Side chains at the interface of a minibinder and an antirestriction protein

The target is an antirestriction protein, or possibly one domain of it: MERYDLSEARIYVGTYAKYNEGSLRGKWIDLSECYDQDEFMEVCHELHQDEEEPELMFQDWENIPEELIDEGHLDSNFFELRDELENLDGMNVSAFWIWVENTGKDLTESVYYLMRQFNSAFVGRYVNKEEFAREIVSMEHELSEFAERYFDYDKYADELFDEGYWFESGYVFRDE

The starting design is a helical minibinder of 72 residues: MTLEELFDETAEIALDFVENGEDPADFAEEMKKRYPEVTVRQLFRAYRLQKYYAESGDAEAALARLRRATRR

Predicted starting complex, target first:
């Protein structure tokens, strides 16, 4: 389950002066074309250079978490988060968003700390809980071939996910 | 006013703007006069919903596309 594609984030940027005159003249700005918050603000000011000191008004947006933006402000954490997620493969990006939703993480906090928490929590993707249990057994226990043949992986999986782990949409996480 | 109510109220006008390739800001400016209580954001979203509907012919698919783009 993928919540956001930050690479497709864009903002419709107008100004309060134009809005107050009944004009919605502005432009969709693709954030993928901006290196950081400073460059984004430069693009916005150039767009409205017909005004001496434009007061920017973000009138709509796409693919941006709602806590990172409002009518008057884009949190610079957007750019840090975008850059961090581009360093992940697609599976890990999907896992990140599932983790954020299920644990209620605040995206306005330190992105560095947020990514460390995610990397500490995320185990991997598994077809089901039993497959995770099979991997744990193979990595952490030395079962004889005979013992493995009769081992109750379903019951072991239930115990793992009762305490220590949680599972969502094929992704396994450690409890925080 | 819900997005669905606004979409229904503005559908003919929004479709006309979409089909003529007119600027969505011009649509929003005109509709703001008629529905002063509606936000600019709602008007832009109503326009996009009509555009997606015109492209697919499927209202449910158009709504799903808009929700993916504007998430919560």
């Amino acid at each position: 389950m993928e919540r956001y594609d930050l690479s497709e984030a864009r903002i419709y940027v107008g100004t309060y002066a134009k809005y107050n005159e009944g004009s919605l003249r502005g432009k969709w700005i693709d954030l993928s074309e901006c290196y950081d918050q400073d460059e984004f603000m430069e693009v916005c000011h150039e767009l409205h250079q017909d005004e001496e000191e434009p007061e920017l008004m973000f009138q709509d947006w796409e693919n941006i978490p709602e806590e990172l933006i409002d009518e008057g402000h884009l949190d610079s954490n957007f750019f840090e988060l975008r850059d961090e997620l581009e360093n992940l493969d697609g599976m890990n990006v999907s896992a990140f968003w599932i983790w954020v939703e299920n644990t209620g993480k605040d995206l306005t906090e330190s992105v560095y700390y947020l990514m460390r928490q995610f990397n500490s929590a995320f185990v991997g993707r598994y077809v089901n809980k039993e497959e995770f249990a099979r991997e744990i057994v193979s990595m952490e226990h030395e079962l004889s071939e005979f013992a493995e043949r009769y081992f109750d992986y379903d019951k072991y999986a239930d115990e793992l996910f009762d305490e220590g782990y949680w599972f969502e949409s094929g992704y396994v996480f450690r409890d925080e | 006013m819900t997005l669905e109510e606004l979409f229904d109220e503005t559908a003919e006008i929004a479709l006309d703007f979409v089909e003529n390739g007119e600027d969505p800001a011009d649509f929003a400016e005109e509709m703001k006069k008629r529905y002063p209580e509606v936000t600019v954001r709602q008007l832009f979203r109503a326009y996009r919903l009509q555009k997606y509907y015109a492209e697919s012919g499927d209202a449910e698919a158009a709504l799903a596309r808009l929700r993916r783009a504007t998430r919560r």

The target site combines strand residues, including aromatic Tyr12 and Trp28 and acidic Asp60 and Glu62, with a loop bearing Leu24 and a nearby helical Glu66. Target Arg3 and Arg10 add positive charge. The binder meets this surface with its second, third and fourth helices and its tail.

Nothing here is measured in a lab: the structures are computer predictions, and each effect is judged from the predicted interface. Every mutant is made from, and compared with, the best design so far, called the current lead.

With A28G, the modelled interface deteriorates. Binder Ala28, in the second helix, only grazes target Leu24, yet with glycine the model cannot place the binder reliably. Glycine favors helices less than alanine does, so the cost may lie in a looser helix.

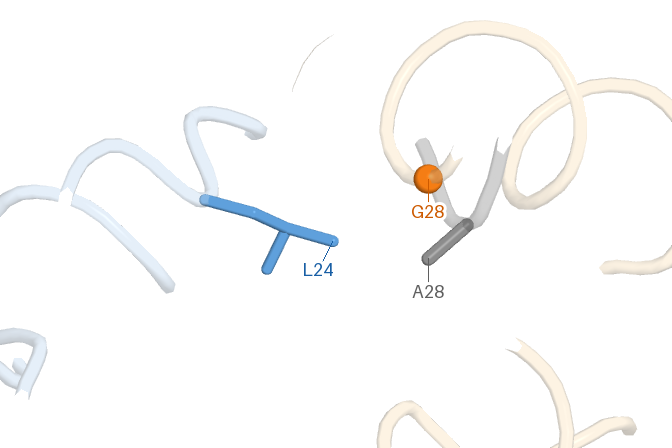
A28G beside target Leu24, with the old side chain gray, the new one orange and the target blue. In every panel, a dashed line is a polar contact in that particular model; the text counts only contacts that most of the models share.

R45A/R72I is predicted to improve binding and becomes the current lead. Binder Arg45, in the third helix, gives up a salt bridge with target Asp60, while the terminal Arg72 no longer sits near the like-charged target Arg3. Neither replacement makes a lasting contact. Elsewhere, binder Lys32 gains a hydrogen bond to target Tyr19. Relief of repulsion may help, but the substitutions are not tested separately.

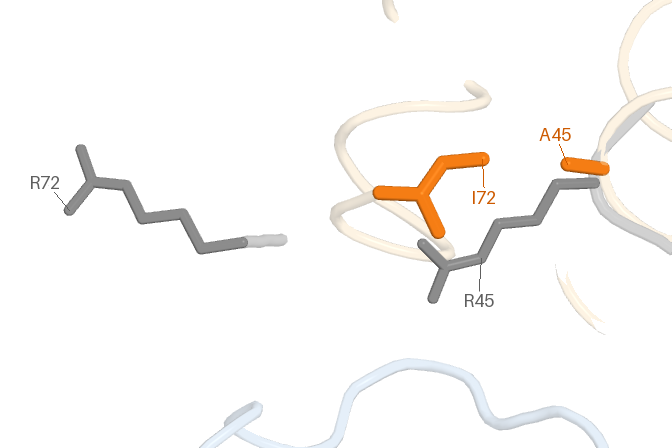
R45A/R72I with the old binder laid onto the new pose and no target residue close enough to draw.

The modelled interface deteriorates sharply with E29D/A69D, and no dependable pose remains. In the current lead, binder Glu29 in the second helix lies against target Ser23 and Leu24 and hydrogen-bonds to the Leu24 backbone. Binder Ala69 in the fourth helix makes a backbone hydrogen bond with target Asn63. Aspartate may be too short at 29, or unwelcome at 69 near an acidic surface.

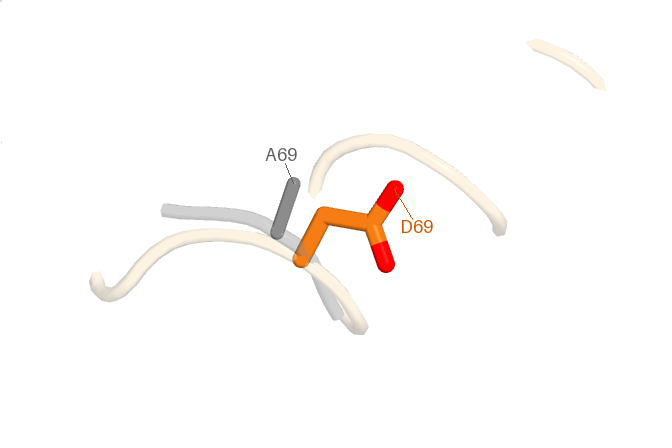
A69D laid onto the earlier pose, with no target residue close enough to draw.

R48W is predicted to impair binding severely. Binder Arg48 reaches from the third helix to form salt bridges with target Asp60 and Glu62, and with tryptophan the binder's placement becomes uncertain. A rigid, neutral ring probably cannot replace a flexible cation between these carboxylates.

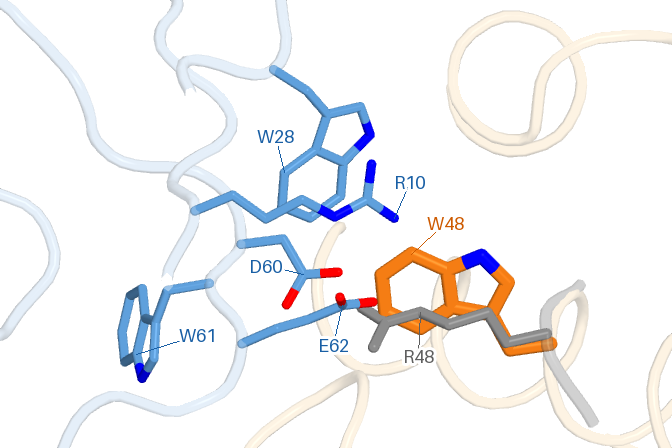
R48W laid onto the earlier pose, among target Arg10, Trp28, Asp60, Trp61 and Glu62.

Under E29R/R71G the modelled interface deteriorates greatly, leaving no trustworthy pose. The pair reverses the charge of binder Glu29 beside the target's Leu24 loop. It also removes binder Arg71, a tail residue that rests on target Tyr4 and Glu66 and bonds to the Arg3 backbone. Either change could be responsible.

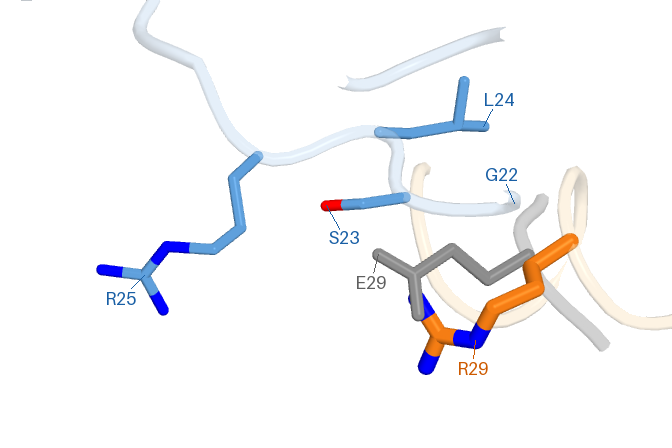
E29R beside target Gly22, Ser23, Leu24 and Arg25.

With P24Q the modelled interface improves, and this mutant takes over as the current lead. Binder Pro24, at the start of the second helix, has no persistent contact. Glutamine there lies against target Tyr12 and Trp28 and hydrogen-bonds to Trp28, while binder Ala25 and Phe44 pick up contact with target Leu24. Its length and polar tip plausibly suit aromatic residues that offer both a packing surface and hydrogen bonding.

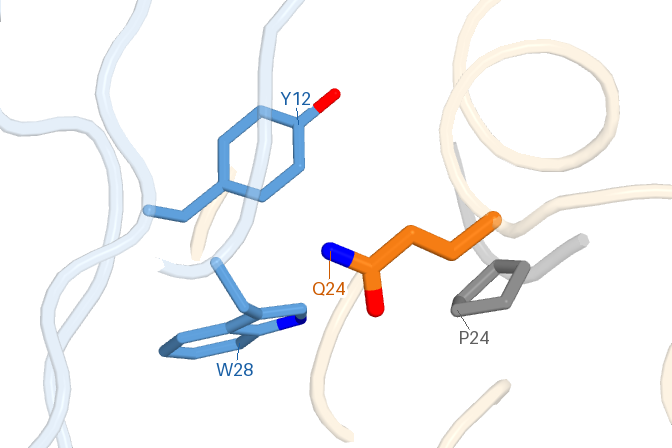
P24Q beside target Tyr12 and Trp28.

T10I/F44M is predicted to impair binding. Binder position 10, in the first helix, stays off the target with either residue. Binder Phe44, in the third helix, touches target Tyr12, Leu24 and Asp60, whereas methionine loses Leu24. Binder Gln24 also slips off Tyr12. Poorer packing is a possible cause, though the pair leaves the blame unassigned.

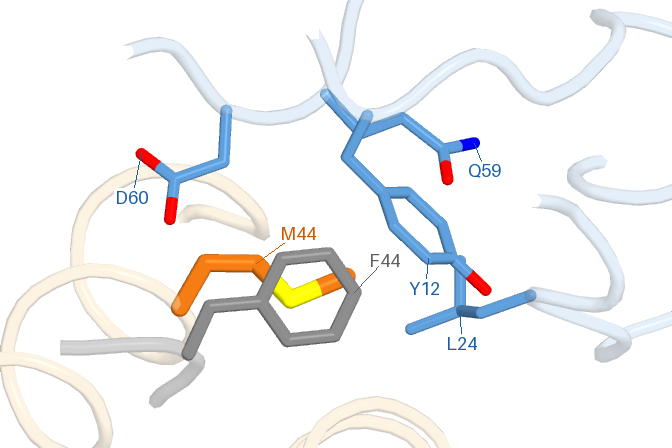
F44M among target Tyr12, Leu24, Gln59 and Asp60.

For R41S/F44R, the modelled interface deteriorates badly and the docking is unresolved. Binder Arg41, in the third helix, normally rests on target Asp60 and Trp61 and forms salt bridges with Asp60 and Glu66. Serine has neither the reach nor the charge for this, and arginine at 44 would put a charge against target Tyr12 and Leu24. Both could be costly.

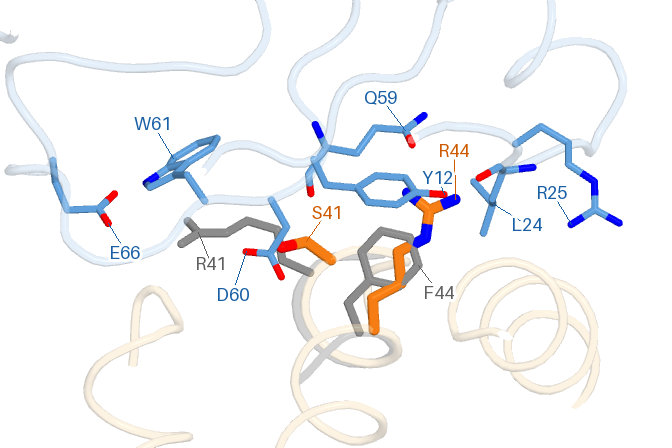
R41S/F44R laid onto the earlier pose, near target Tyr12, Leu24, Asp60, Trp61 and Glu66.

F44M/L49Y is predicted to impair binding heavily. Binder Met44 touches target Tyr12, Gln59 and Asp60 but misses Leu24, and neither leucine nor tyrosine at 49, further along that helix, holds a contact. Binder Gln24, Ala25 and Arg48 lose packing against target Tyr12, Leu24 and Trp28, respectively. This suggests a general loosening that cannot be pinned on one substitution.

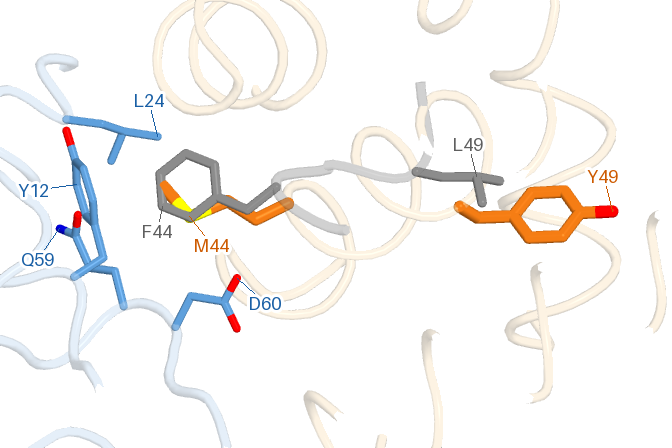
F44M/L49Y with target Tyr12, Leu24, Gln59 and Asp60.

With F44M/Y52R, the modelled interface deteriorates so far that no reliable pose emerges. Besides the ring at 44, the binder loses Tyr52, which hydrogen-bonds from the third helix to target Glu62. Arginine might seem a natural partner for that glutamate, but it could also meet repulsion from nearby target Arg10.

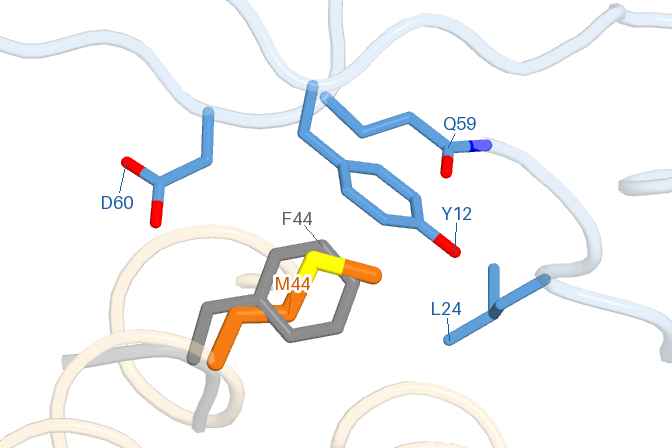
F44M in the F44M/Y52R mutant, with target Tyr12, Leu24, Gln59 and Asp60.

D26Q/R41G is predicted to impair binding strongly, again without a settled pose. Binder Asp26, in the second helix, has no stable contact in the current lead, whereas Arg41 pairs with target Asp60 and Glu66. Losing that arginine and putting glycine in a helix is the likelier cause, although it is not isolated.

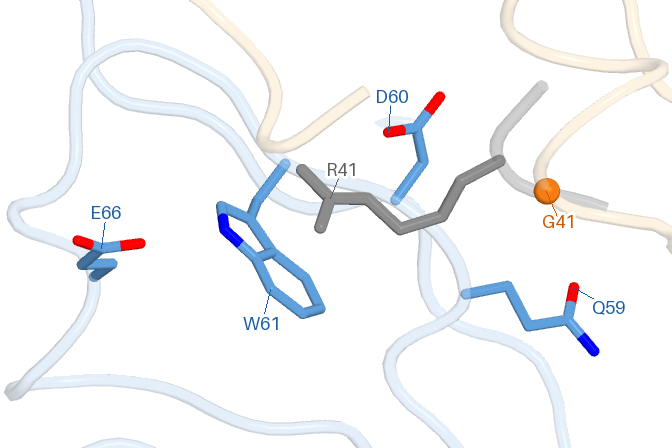
R41G near target Gln59, Asp60, Trp61 and Glu66.

E29R alone makes the modelled interface deteriorate steeply. Binder Arg29 touches target Gly22 and Ser23, bonding to the backbone of Ser23 where glutamate bonds to that of Leu24. Both it and binder Phe44 lose contact with Leu24. A long cation appears to fit this loop poorly, perhaps because target Arg25 is close. This substitution could by itself explain the E29R/R71G result.

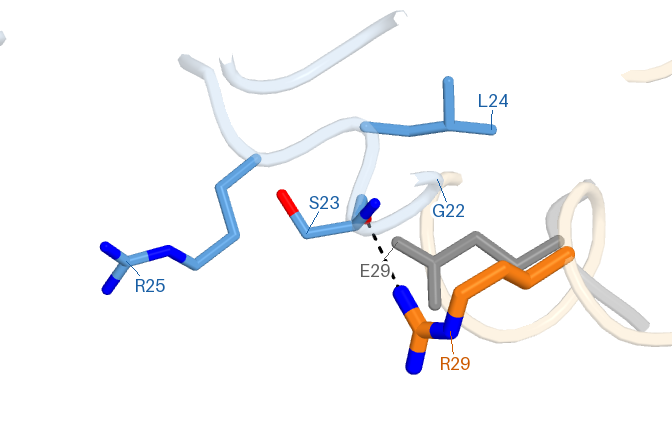
E29R on its own, with target Gly22, Ser23, Leu24 and Arg25.

F44M by itself is predicted to impair binding. Here binder Met44 keeps the phenylalanine's partners, target Tyr12, Leu24 and Asp60, and adds Gln59. However, binder Gln24 no longer packs against target Tyr12 or Trp28. A flat, rigid ring may organize this patch better than a flexible chain, even one that touches more neighbors.

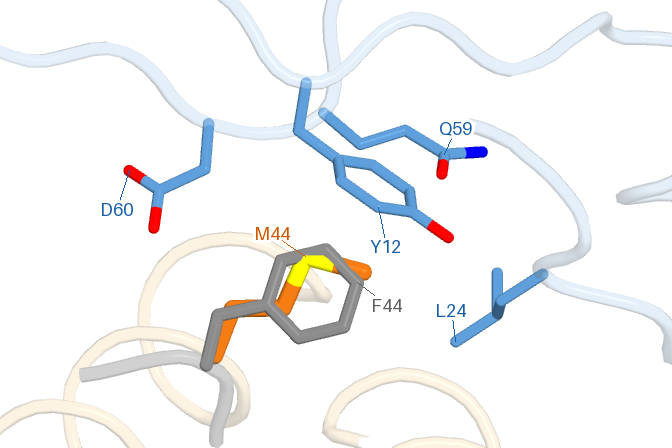
F44M on its own, with target Tyr12, Leu24, Gln59 and Asp60.

The modelled interface deteriorates with T10I alone. Neither residue at binder position 10 engages the target, yet binder Gln24 loses its packing on target Tyr12 and Trp28, and binder Arg41 its salt bridge with target Glu66. A new salt bridge from binder Arg71 to target Glu2 evidently does not compensate. The contacts do not explain how position 10 causes this.

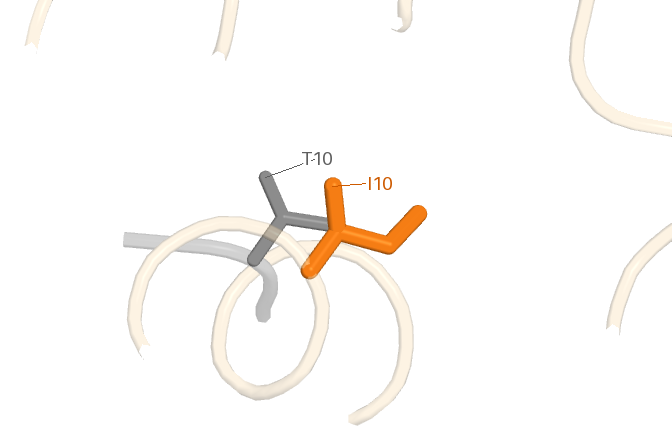
T10I, with no target residue close enough to draw.

A25M is predicted to impair binding. Methionine, like alanine at this spot in the binder's second helix, touches target Leu24. But binder Phe44 loses Leu24, and binder Gln24 stops packing on target Tyr12 and Trp28. The larger side chain seems to displace its neighbors.

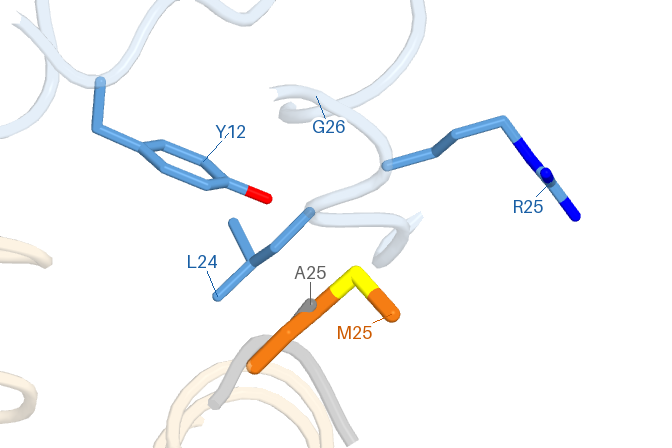
A25M near target Tyr12, Leu24, Arg25 and Gly26.

With V40S the modelled interface deteriorates drastically, and the binder finds no convincing position. Binder Val40, early in the third helix, sits against target Leu24. Serine is smaller and polar, so it probably leaves that leucine poorly covered, and it may also weaken the binder's own packing.

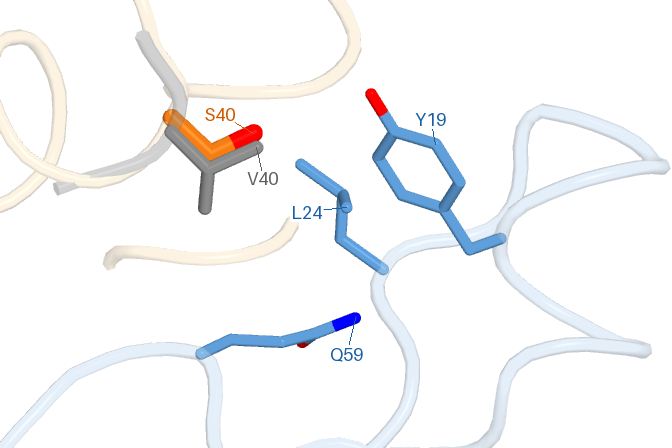
V40S laid onto the earlier pose, near target Tyr19, Leu24 and Gln59.

E29S/Y52H leaves the modelled interface essentially unchanged, so the current lead stays. Binder Ser29 just brushes target Gly22 and Leu24, without the glutamate's bond to the backbone, and binder His52 drops the tyrosine's hydrogen bond to target Glu62. Unless the substitutions offset each other, neither bond is essential. The harm from E29R therefore probably comes more from adding arginine than from losing glutamate.

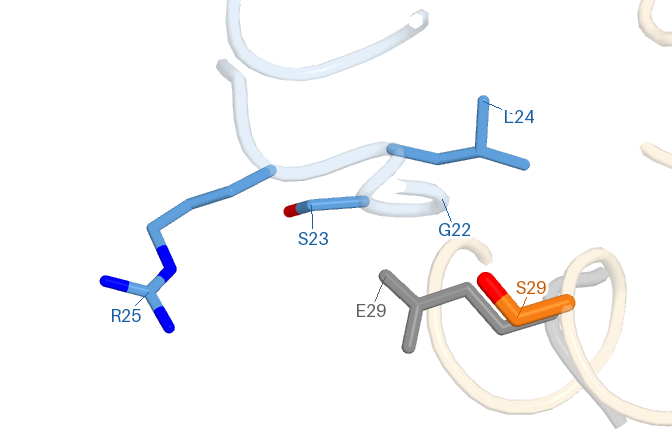
E29S beside target Gly22, Ser23, Leu24 and Arg25.

L49Y/Y52E is predicted to improve binding and becomes the current lead. Neither binder Tyr49 nor Glu52 holds a regular contact, and the bond from position 52 to target Glu62 disappears. Instead, binder Arg65 in the fourth helix forms a salt bridge with Glu62, despite approaching target Arg10. Glu52 may make room for that arginine and offset the local positive charge, but neither substitution is isolated. Since L49Y also appears in a much poorer mutant with F44M, its effect remains unclear.

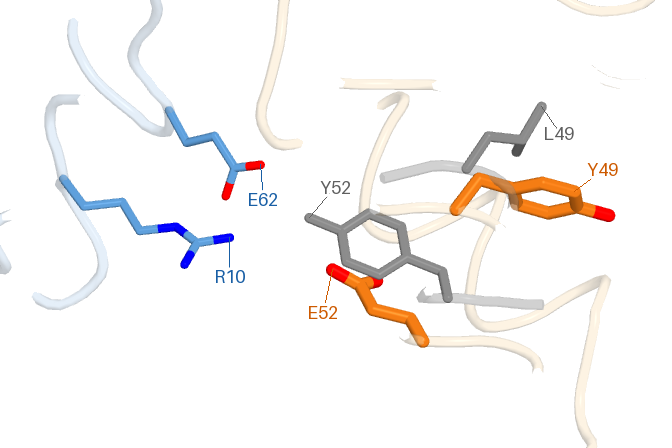
L49Y/Y52E with target Arg10 and Glu62.

This mutant is the best design overall. It carries P24Q/R45A/L49Y/Y52E/R72I, and its confidently modelled interface is greatly improved over the start.

Its sequence is: MTLEELFDETAEIALDFVENGEDQADFAEEMKKRYPEVTVRQLFAAYRYQKEYAESGDAEAALARLRRATRI

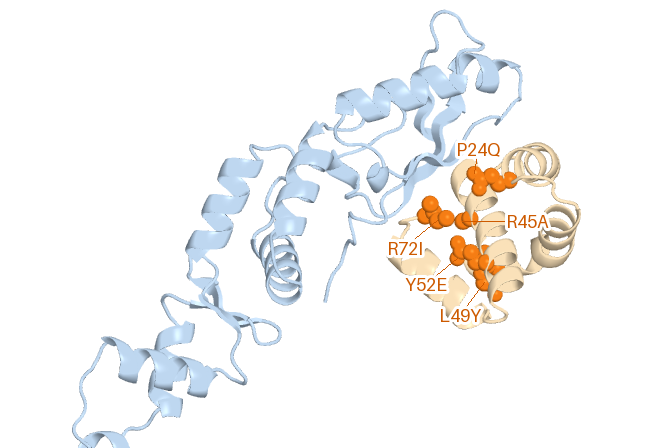
The final complex, with the target pale blue, the binder pale orange and the side chains that differ from the start as orange spheres.

The predictions favor a binder that fits closely around target Leu24 and its aromatic neighbors. That means a hydrophobic valine at binder position 40, a phenylalanine ring at 44, a small alanine at 25, and glutamine at 24 to reach target Tyr12 and Trp28. They also favor arginine at binder position 48 for target Asp60 and Glu62 and, on evidence from paired substitutions only, at 41 for Asp60 and Glu66. Binder Arg65 joins these in the best design, whereas Arg45 and Arg72 can be given up together.

At binder position 29, glutamate and apparently serine are acceptable, but arginine is best avoided. Position 52 appears to accept glutamate or histidine, while arginine there occurs only in a poor double mutant. The predictions also disfavor methionine at 25 or 44, serine at 40, tryptophan at 48, glycine at 28, and isoleucine at 10, even though that position lies off the interface.